# Fitting a nanobody to a Bacillales transposase, one substitution at a time

A protein surface that mixes oily, aromatic and charged side chains asks a binder to do two things at once. It must cover nonpolar patches closely enough to displace water, while leaving nearby polar groups either solvated or paired with a partner. That is the problem posed by this site, spread over the helices, strands and loops of a transposase from Bacillales, of which the sequence shown may be a single domain.

Target sequence: MKNKLYVSILHRQVYPGPNVAPWEFAIEADSRVEEVFSKLFSQISDVELTNFLRSHLPAIPYHLDKENHQIDLRTMKLYALVHEYGDEESKKFVESLPYFR

Starting nanobody (VHH): QVQLVETGGGLVQAGGSLRLSCATSGFSIIGNNVGWYRQAPGKERELVASITYNGDTNYADSVKGRFTISRDNAKNTISLEMNSLKPDDTAVYYCNIRSPIRSSGQNWGQGTQVTVSS

Here is the predicted structure of the unmutated complex.
């Protein structure tokens, strides 16, 4: 069964209604799709924590470019889901992004 | 959590230059509008420069031709090159990220002080 859900990629949240919190995209999705959003948001949070720890641990030389790339890849996957399951306005927005195919 | 951290502020003589940088962590700036705002003591926060998710720039009239905003999506950074600085440019400068679409989701940095002396 599909439900209308409200997604904020910026805040990494999915809401059940339009008045819960600020959101960017409305989608129609079942629980499997909702779980994919949640998993992608969790993966981004894990990379964020890794970036924070490495930037504050002086004994570990590391390049942050790889972690930012992993965040970029996850973000592009989130936009692809928004394109697949989002309303017409959301689809048009995603199609205007520089890297969308 | 999305975090924005401004660097590059400081004290500079009139006519000098500064480059502000805003590093974002935890989220890509892809798909969002970004900008620099400033607030002088006793004044309202005002837009200095913005750049949209697809690259369109906008500048306040008072800084046009002197300031340049840029974004680097691969590095998740936003920069403001400030040239020909004037005492009137003295303010706390804030980085901002916001959604260009439906709901107004936005985040602010803590600010960096820019002081331009005569």
């Amino acid at each position: 069964m599909k439900n209308k859900l409200y997604v904020s990629i910026l805040h990494r949240q999915v809401y059940p209604g339009p008045n819960v919190a600020p959101w960017e995209f409305a989608i129609e999705a079942d629980s499997r799709v909702e779980e994919v959003f949640s998993k992608l948001f969790s993966q981004i949070s894990d990379v964020e924590l890794t970036n924070f720890l490495r930037s504050h641990l002086p004994a570990i030389p590391y390049h942050l470019d790889k972690e930012n790339h992993q965040i970029d890849l996850r973000t592009m996957k989130l936009y692809a889901l928004v394109h697949e399951y989002g309303d017409e306005e959301s689809k048009k927005f995603v199609e205007s992004l520089p890297y969308f195919r | 959590q999305v975090q924005l951290v401004e660097t590059g502020g400081g004290l500079v003589q009139a006519g000098g230059s500064l480059r502000l940088s805003c590093a974002t962590s935890g989220f890509s700036i892809i798909g969002n509008n970004v900008g620099w705002y400033r607030q002088a003591p006793g004044k309202e926060r005002e837009l200095v420069a913005s750049i949209t998710y697809n690259g369109d720039t906008n500048y306040a009239d008072s800084v046009k031709g002197r300031f340049t905003i840029s974004r680097d999506n691969a590095k998740n950074t936003i920069s403001l090159e400030m040239n020909s600085l004037k005492p009137d440019d003295t303010a706390v400068y804030y980085c901002n990220i916001r959604s260009p679409i439906r709901s107004s989701g936005q985040n602010w940095g803590q600010g960096t002080q820019v002081t331009v002396s005569s």

Nothing here was measured: the structures are predictions, and every outcome is inferred from them. Residues are numbered sequentially along each chain, without an antibody numbering scheme. Each mutant carries one substitution in the nanobody and is compared with the running best. At first that is the starting design, which has no reliable placement on the target.

## Mutant 1: G31S

G31S, in CDR1, scores below the starting design. Serine adds a small polar side chain and restricts a backbone that glycine leaves flexible. Neither version docks convincingly, so contacts cannot explain the decline. G31 stays.

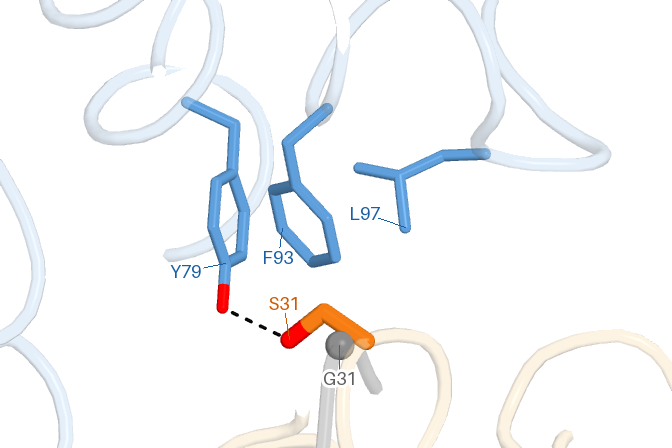
G31S near target Y79, F93 and L97, with the old side chain gray, the new one orange and target residues blue, as in all the close-ups. Each close-up shows one of several predicted models, with close polar atoms joined by dashes; a bond that most other predictions lack is treated as absent in the text.

## Mutant 2: Y53V

In CDR2, Y53V is predicted to be damaging. It trades an aromatic ring and a hydroxyl for a short, branched hydrocarbon. The complex is uncertain with either residue, so no particular lost interaction can be blamed, and the tyrosine is kept.

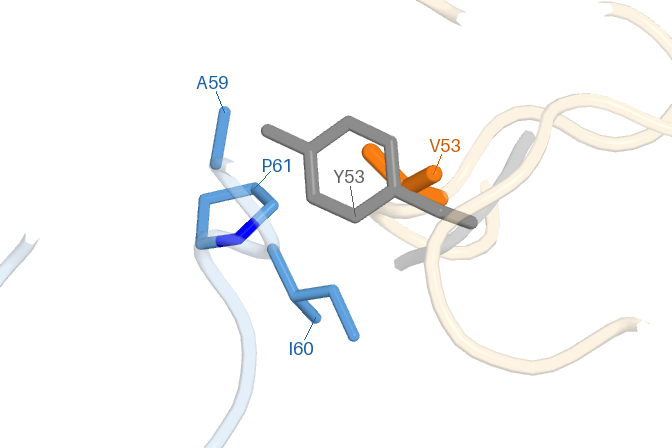
Y53V with target A59, I60 and P61, the old binder laid onto the new pose.

## Mutant 3: N107S

The CDR3 substitution N107S is predicted to be tolerated, scoring about level with the start. The asparagine had no dependable placement, and the serine only grazes target L10. A small polar group has little to offer a leucine, which may be why so little changes. The substitution is not carried forward.

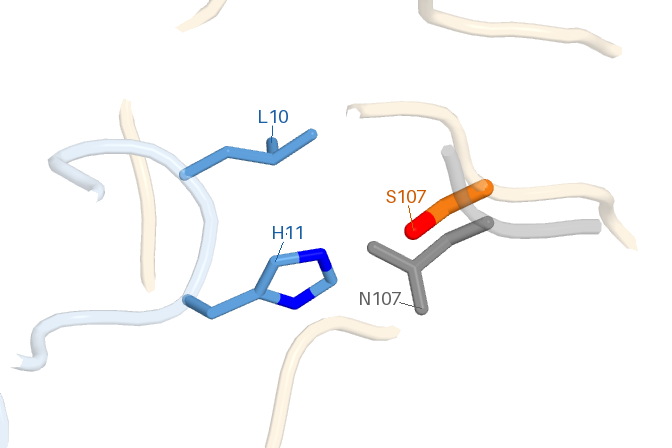
N107S beside target L10 and H11.

## Mutant 4: S99R

S99R scores below the starting design. It puts a long, positively charged side chain in place of a small neutral one in CDR3. With no trustworthy pose before or after, the structures leave the cause open. The starting design remains the running best.

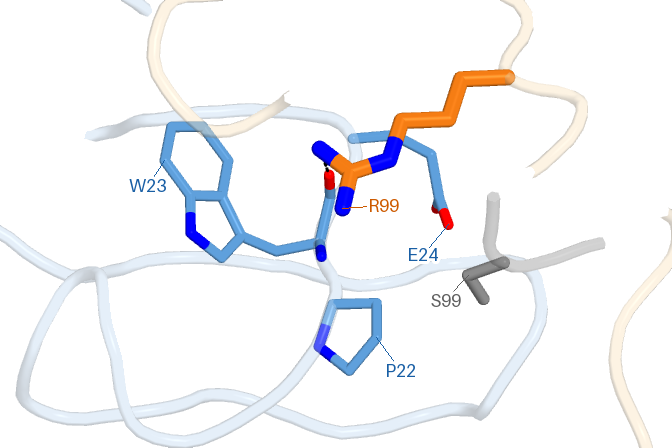
S99R with target P22, W23 and E24, the old binder laid onto the new pose.

## Mutant 5: G26K

G26K, in CDR1, is predicted to be advantageous and becomes the running best. Where the glycine version had no settled pose, the backbone of K26 now forms a hydrogen bond with target R12.

A backbone bond does not itself require lysine. Replacing glycine may narrow the shapes available to the loop, and the positive charge could suit the target's acidic E48, but this mutant does not separate those possibilities.

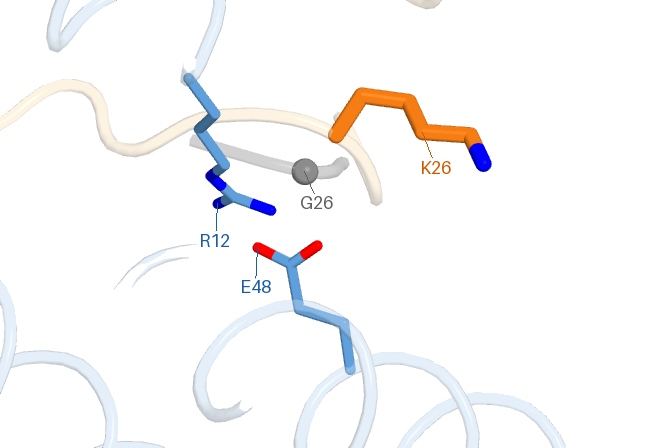
G26K with target R12 and E48, the old binder laid onto the new pose.

## Mutant 6: S28Y

Also in CDR1, S28Y scores below the running best. The serine lies lightly against target L10, R12 and T75, and with tyrosine the pose is no longer reliable. A light contact does not always mean spare room: the ring may simply be too large for the space between these residues. S28 is retained.

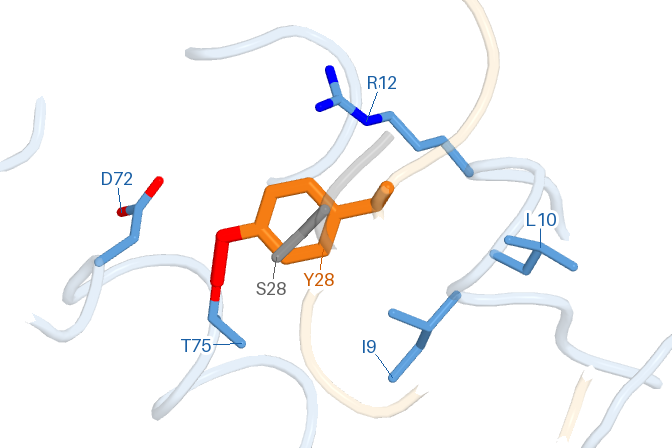
S28Y among target I9, L10, R12, D72 and T75.

## Mutant 7: Y53V

Y53V, this time made alongside K26, is predicted to be severely damaging. In the running best, this CDR2 tyrosine rests against target F93 and L97 and forms a hydrogen bond with target S96. With valine, no convincing complex remains.

Tyrosine suits a nonpolar patch with a polar rim, because the ring covers the patch while the hydroxyl reaches the rim. Valine probably lacks the length for the first job and has no polar group for the second. Y53 stays.

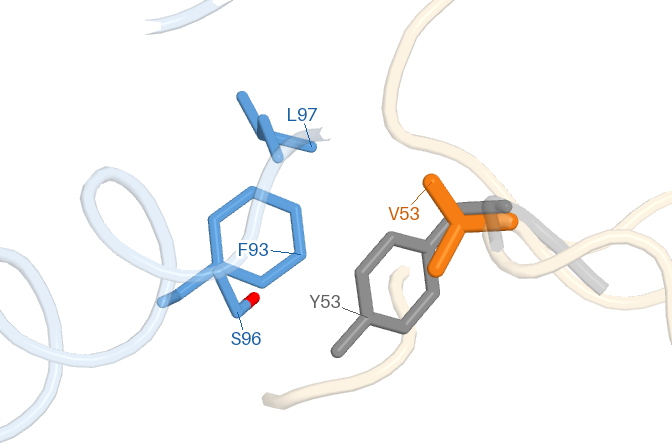
Y53V facing target F93, S96 and L97.

## Mutant 8: N54W

At the next CDR2 position, N54W scores below the running best. The asparagine merely brushes target S96 and P98, and the tryptophan mutant loses its defined pose. The large, rigid indole may be hard to fit at this edge of the interface, so N54 is kept.

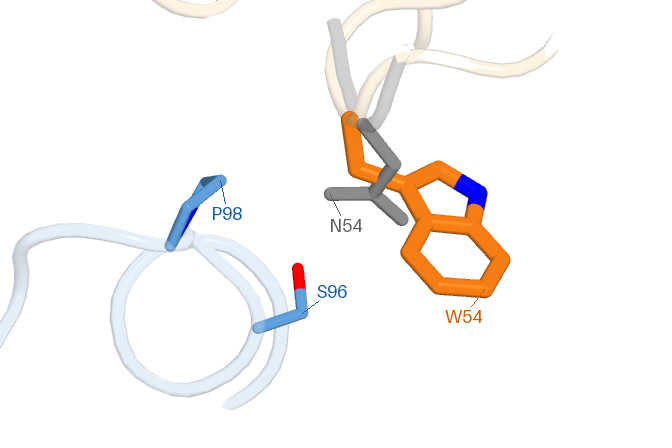
N54W near target S96 and P98, the mutant laid onto the earlier design's pose.

## Mutant 9: G105V

G105V, in CDR3, scores above the running best and replaces it. Glycine made only glancing contact with target L10, whereas valine nestles against target L10, H11, P22, W23 and E24. A compact hydrophobic side chain plausibly fills space that glycine left empty.

The pose also shifts. Binder I30 gains packing on target M76, the backbone of framework K75 forms a hydrogen bond with target N68, and binder S99 settles against target E24, while binder R102 loses its packing on that glutamate. The predicted benefit may therefore come from the new seating as well as the local fit.

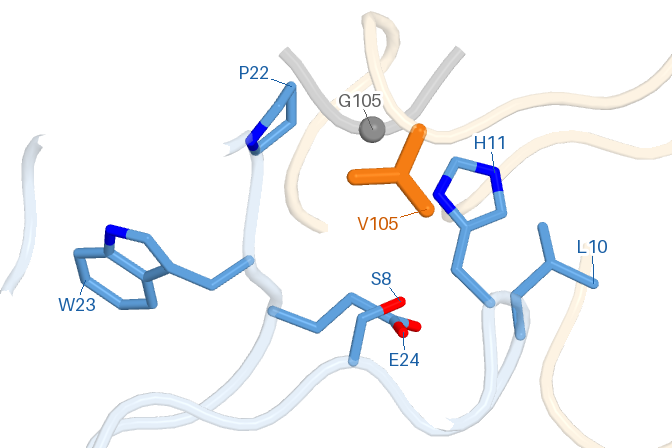
G105V among target S8, L10, H11, P22, W23 and E24.

## Mutant 10: P100I

P100I scores far below the running best. This CDR3 proline sits against target F93, and the isoleucine mutant cannot be placed with confidence. Both residues are nonpolar, but only proline ties its side chain back into the backbone. That constraint may shape the loop, or the compact ring may fit the phenylalanine better. P100 remains.

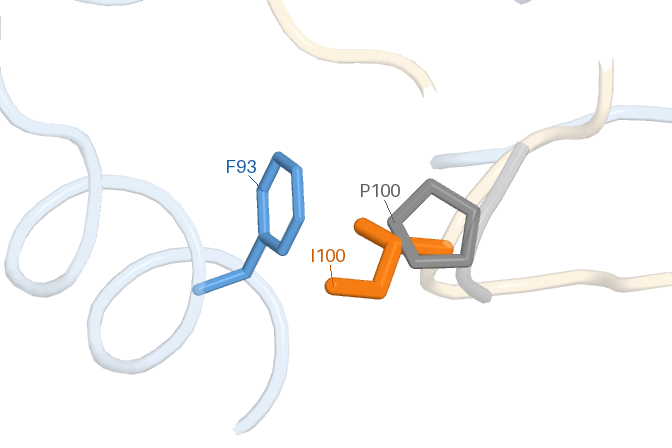
P100I next to target F93.

## Mutant 11: I97Y

The prediction for I97Y, in CDR3, is that it is damaging. Isoleucine packs against target L10, while the larger tyrosine hardly reaches it. Elsewhere, binder N32 loses its packing on L10, and binder R102 trades target P22 for E24. The flat ring seems to match the leucine less well than a branched aliphatic chain, unsettling nearby contacts too. The running best keeps I97.

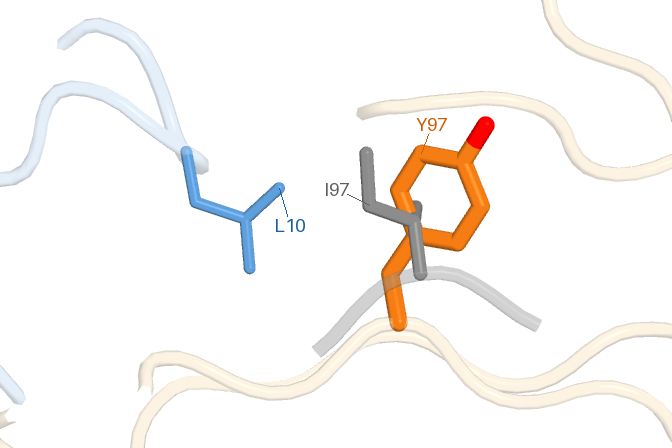
I97Y next to target L10.

## Mutant 12: N107Y

N107Y is predicted to be advantageous and is carried forward. The CDR3 asparagine only skims target L10 and H11. Tyrosine packs against both and forms a hydrogen bond with H11. Binder I101 also gains packing on target E24, although binder V105 loses its contact with target W23.

Serine at this position made no real difference, albeit in an earlier background. Together, the mutants suggest that the position rewards reach and a broad surface, which a small polar residue cannot supply.

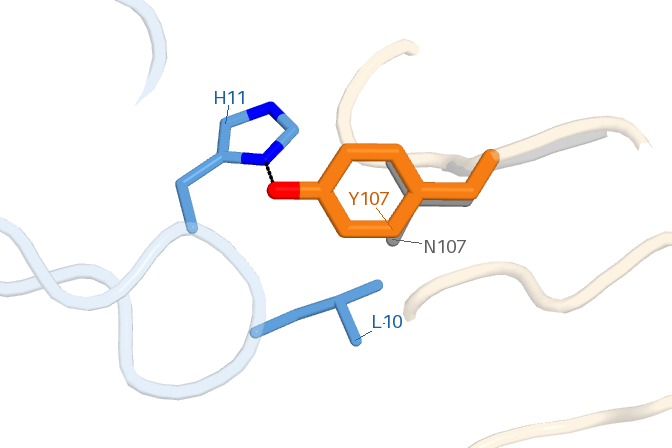
N107Y beside target L10 and H11.

## Mutant 13: R102N

With R102N in CDR3, the design scores above the running best and takes its place. Arginine lies against target P22 and W23 and forms a hydrogen bond with the W23 backbone. Asparagine gives up the packing but keeps a hydrogen bond to that backbone. Meanwhile, binder S104 comes to rest on P22, and binder V105 regains W23.

The shorter, neutral side chain may let the surrounding loop sit closer. A residue can make fewer contacts of its own while the design as a whole is predicted to improve.

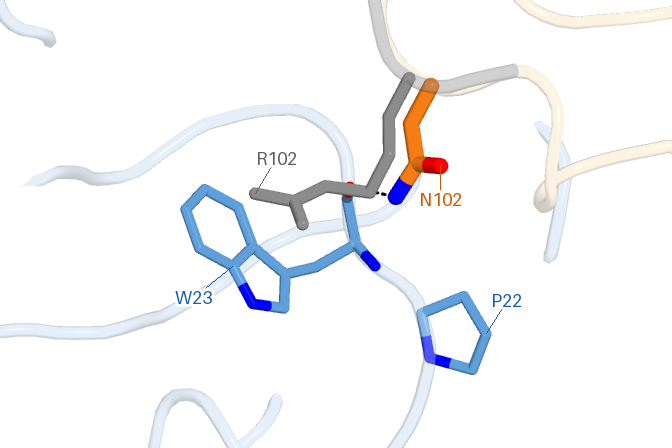
R102N beside target P22 and W23.

## Mutant 14: N54L

N54L, in CDR2, is predicted to be tolerated, with essentially no change in standing. Leucine, like asparagine, makes only marginal contact with target S96. Binder I30 picks up packing on target Y99, to no evident benefit. Given the earlier tryptophan result, this position seems to accept a mid-sized residue, polar or not, more readily than a very bulky one. N54 is left in place.

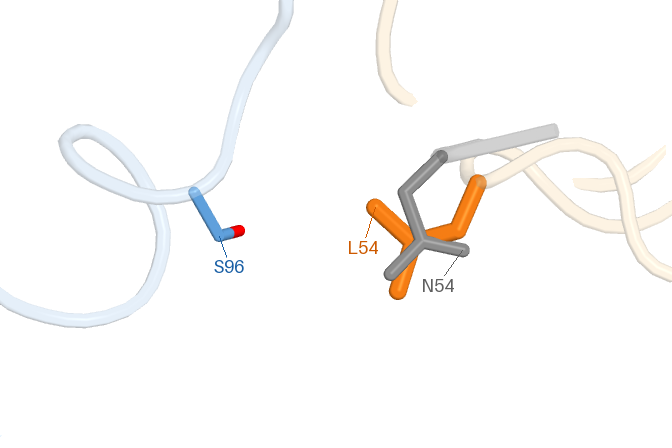
N54L near target S96.

## Mutant 15: N32L

The CDR1 substitution N32L is predicted to be highly damaging. Asparagine and leucine both pack on target L10, so the local contact does not explain the drop. The losses lie elsewhere: framework Q3 loses its hydrogen bond to target R12, binder I97 comes away from L10, and binder V105 comes away from target W23.

Perhaps the amide helps hold the loops in position in a way leucine cannot. Facing a hydrophobic residue is not reason enough to make a position hydrophobic, and N32 stays.

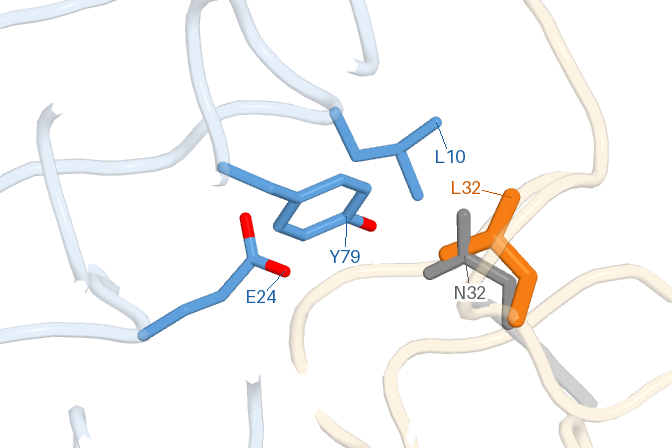
N32L with target L10, E24 and Y79.

## Mutant 16: S99K

S99K scores far below the running best. The CDR3 serine sits against target E24 and forms a hydrogen bond with it, while the lysine mutant has no reliable pose. Lysine beside glutamate might promise a salt bridge, but a gap that suits serine is probably too tight for it. The earlier decline with arginine, another long cation, fits this reading. S99 is retained.

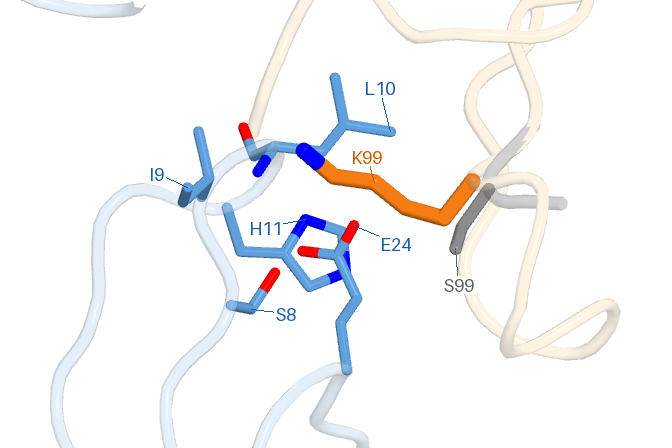
S99K with target S8, I9, L10, H11 and E24, the mutant laid onto the earlier design's pose.

## Mutant 17: Y53L

In CDR2, Y53L is predicted to be damaging and is not kept. Leucine preserves the tyrosine's packing on target L97 but loses both the contact with target F93 and the hydrogen bond to target S96. It holds a pose where valine did not, suggesting that a longer hydrocarbon does part of the job. Since the ring and hydroxyl are removed together, their separate contributions remain unknown.

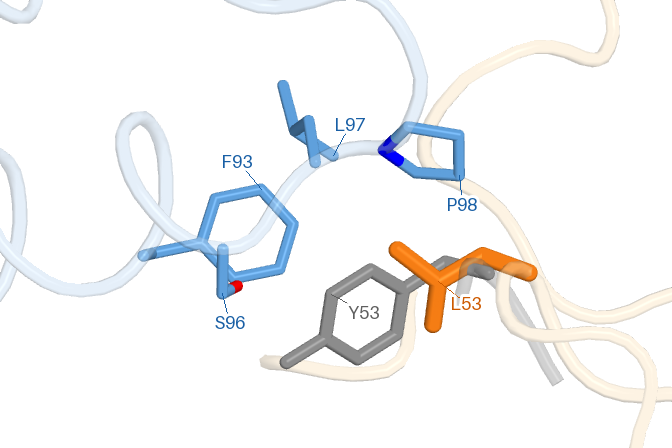
Y53L facing target F93, S96, L97 and P98.

## What this target wants from a binder

The best design overall combines G26K, R102N, G105V and N107Y. It scores far above the start, and its interface is predicted with confidence.

Final nanobody: QVQLVETGGGLVQAGGSLRLSCATSKFSIIGNNVGWYRQAPGKERELVASITYNGDTNYADSVKGRFTISRDNAKNTISLEMNSLKPDDTAVYYCNIRSPINSSVQYWGQGTQVTVSS

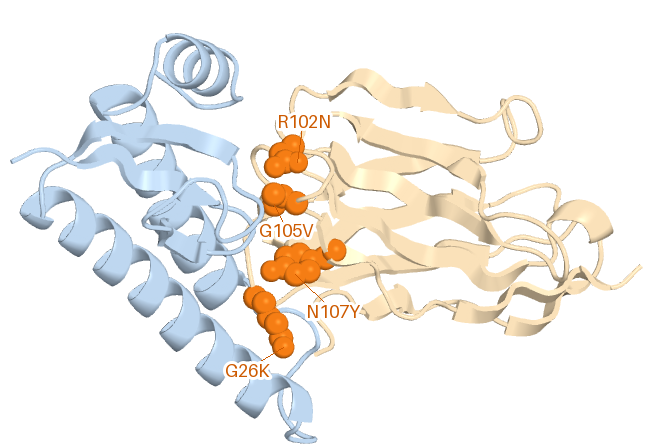
The whole final complex, with the target pale blue, the binder pale orange and the side chains that differ from the start as orange spheres.

The predictions favor close packing around target L10, which binder F27, N32, I97, V105 and Y107 surround. Each tested position there has its own preference: a branched aliphatic residue at 97, a compact hydrophobe at 105, an aromatic residue that can hydrogen-bond to target H11 at 107, and asparagine over leucine at 32.

At the patch formed by target F93 and L97, they favor tyrosine at binder position 53, which also bonds to target S96. Binder P100 and I101 add packing on F93. Along target P22, W23 and E24, short polar side chains do well, with binder S99 bonding to E24 and N102 to the W23 backbone.

CDR1 and the framework supply further polar contacts. In the final model, binder K26 forms a salt bridge with target E48 and joins Q3 in hydrogen bonding to target R12. Binder S28 bonds to target D72, and the backbone of binder I30 to target Y79.

The predictions disfavor bulky rings at binder positions 28, 54 and 97, long cations at 99, aliphatic replacements for Y53, and isoleucine in place of P100. Across this site, they favor side chains sized to the available space, with polar groups placed where the target offers a partner.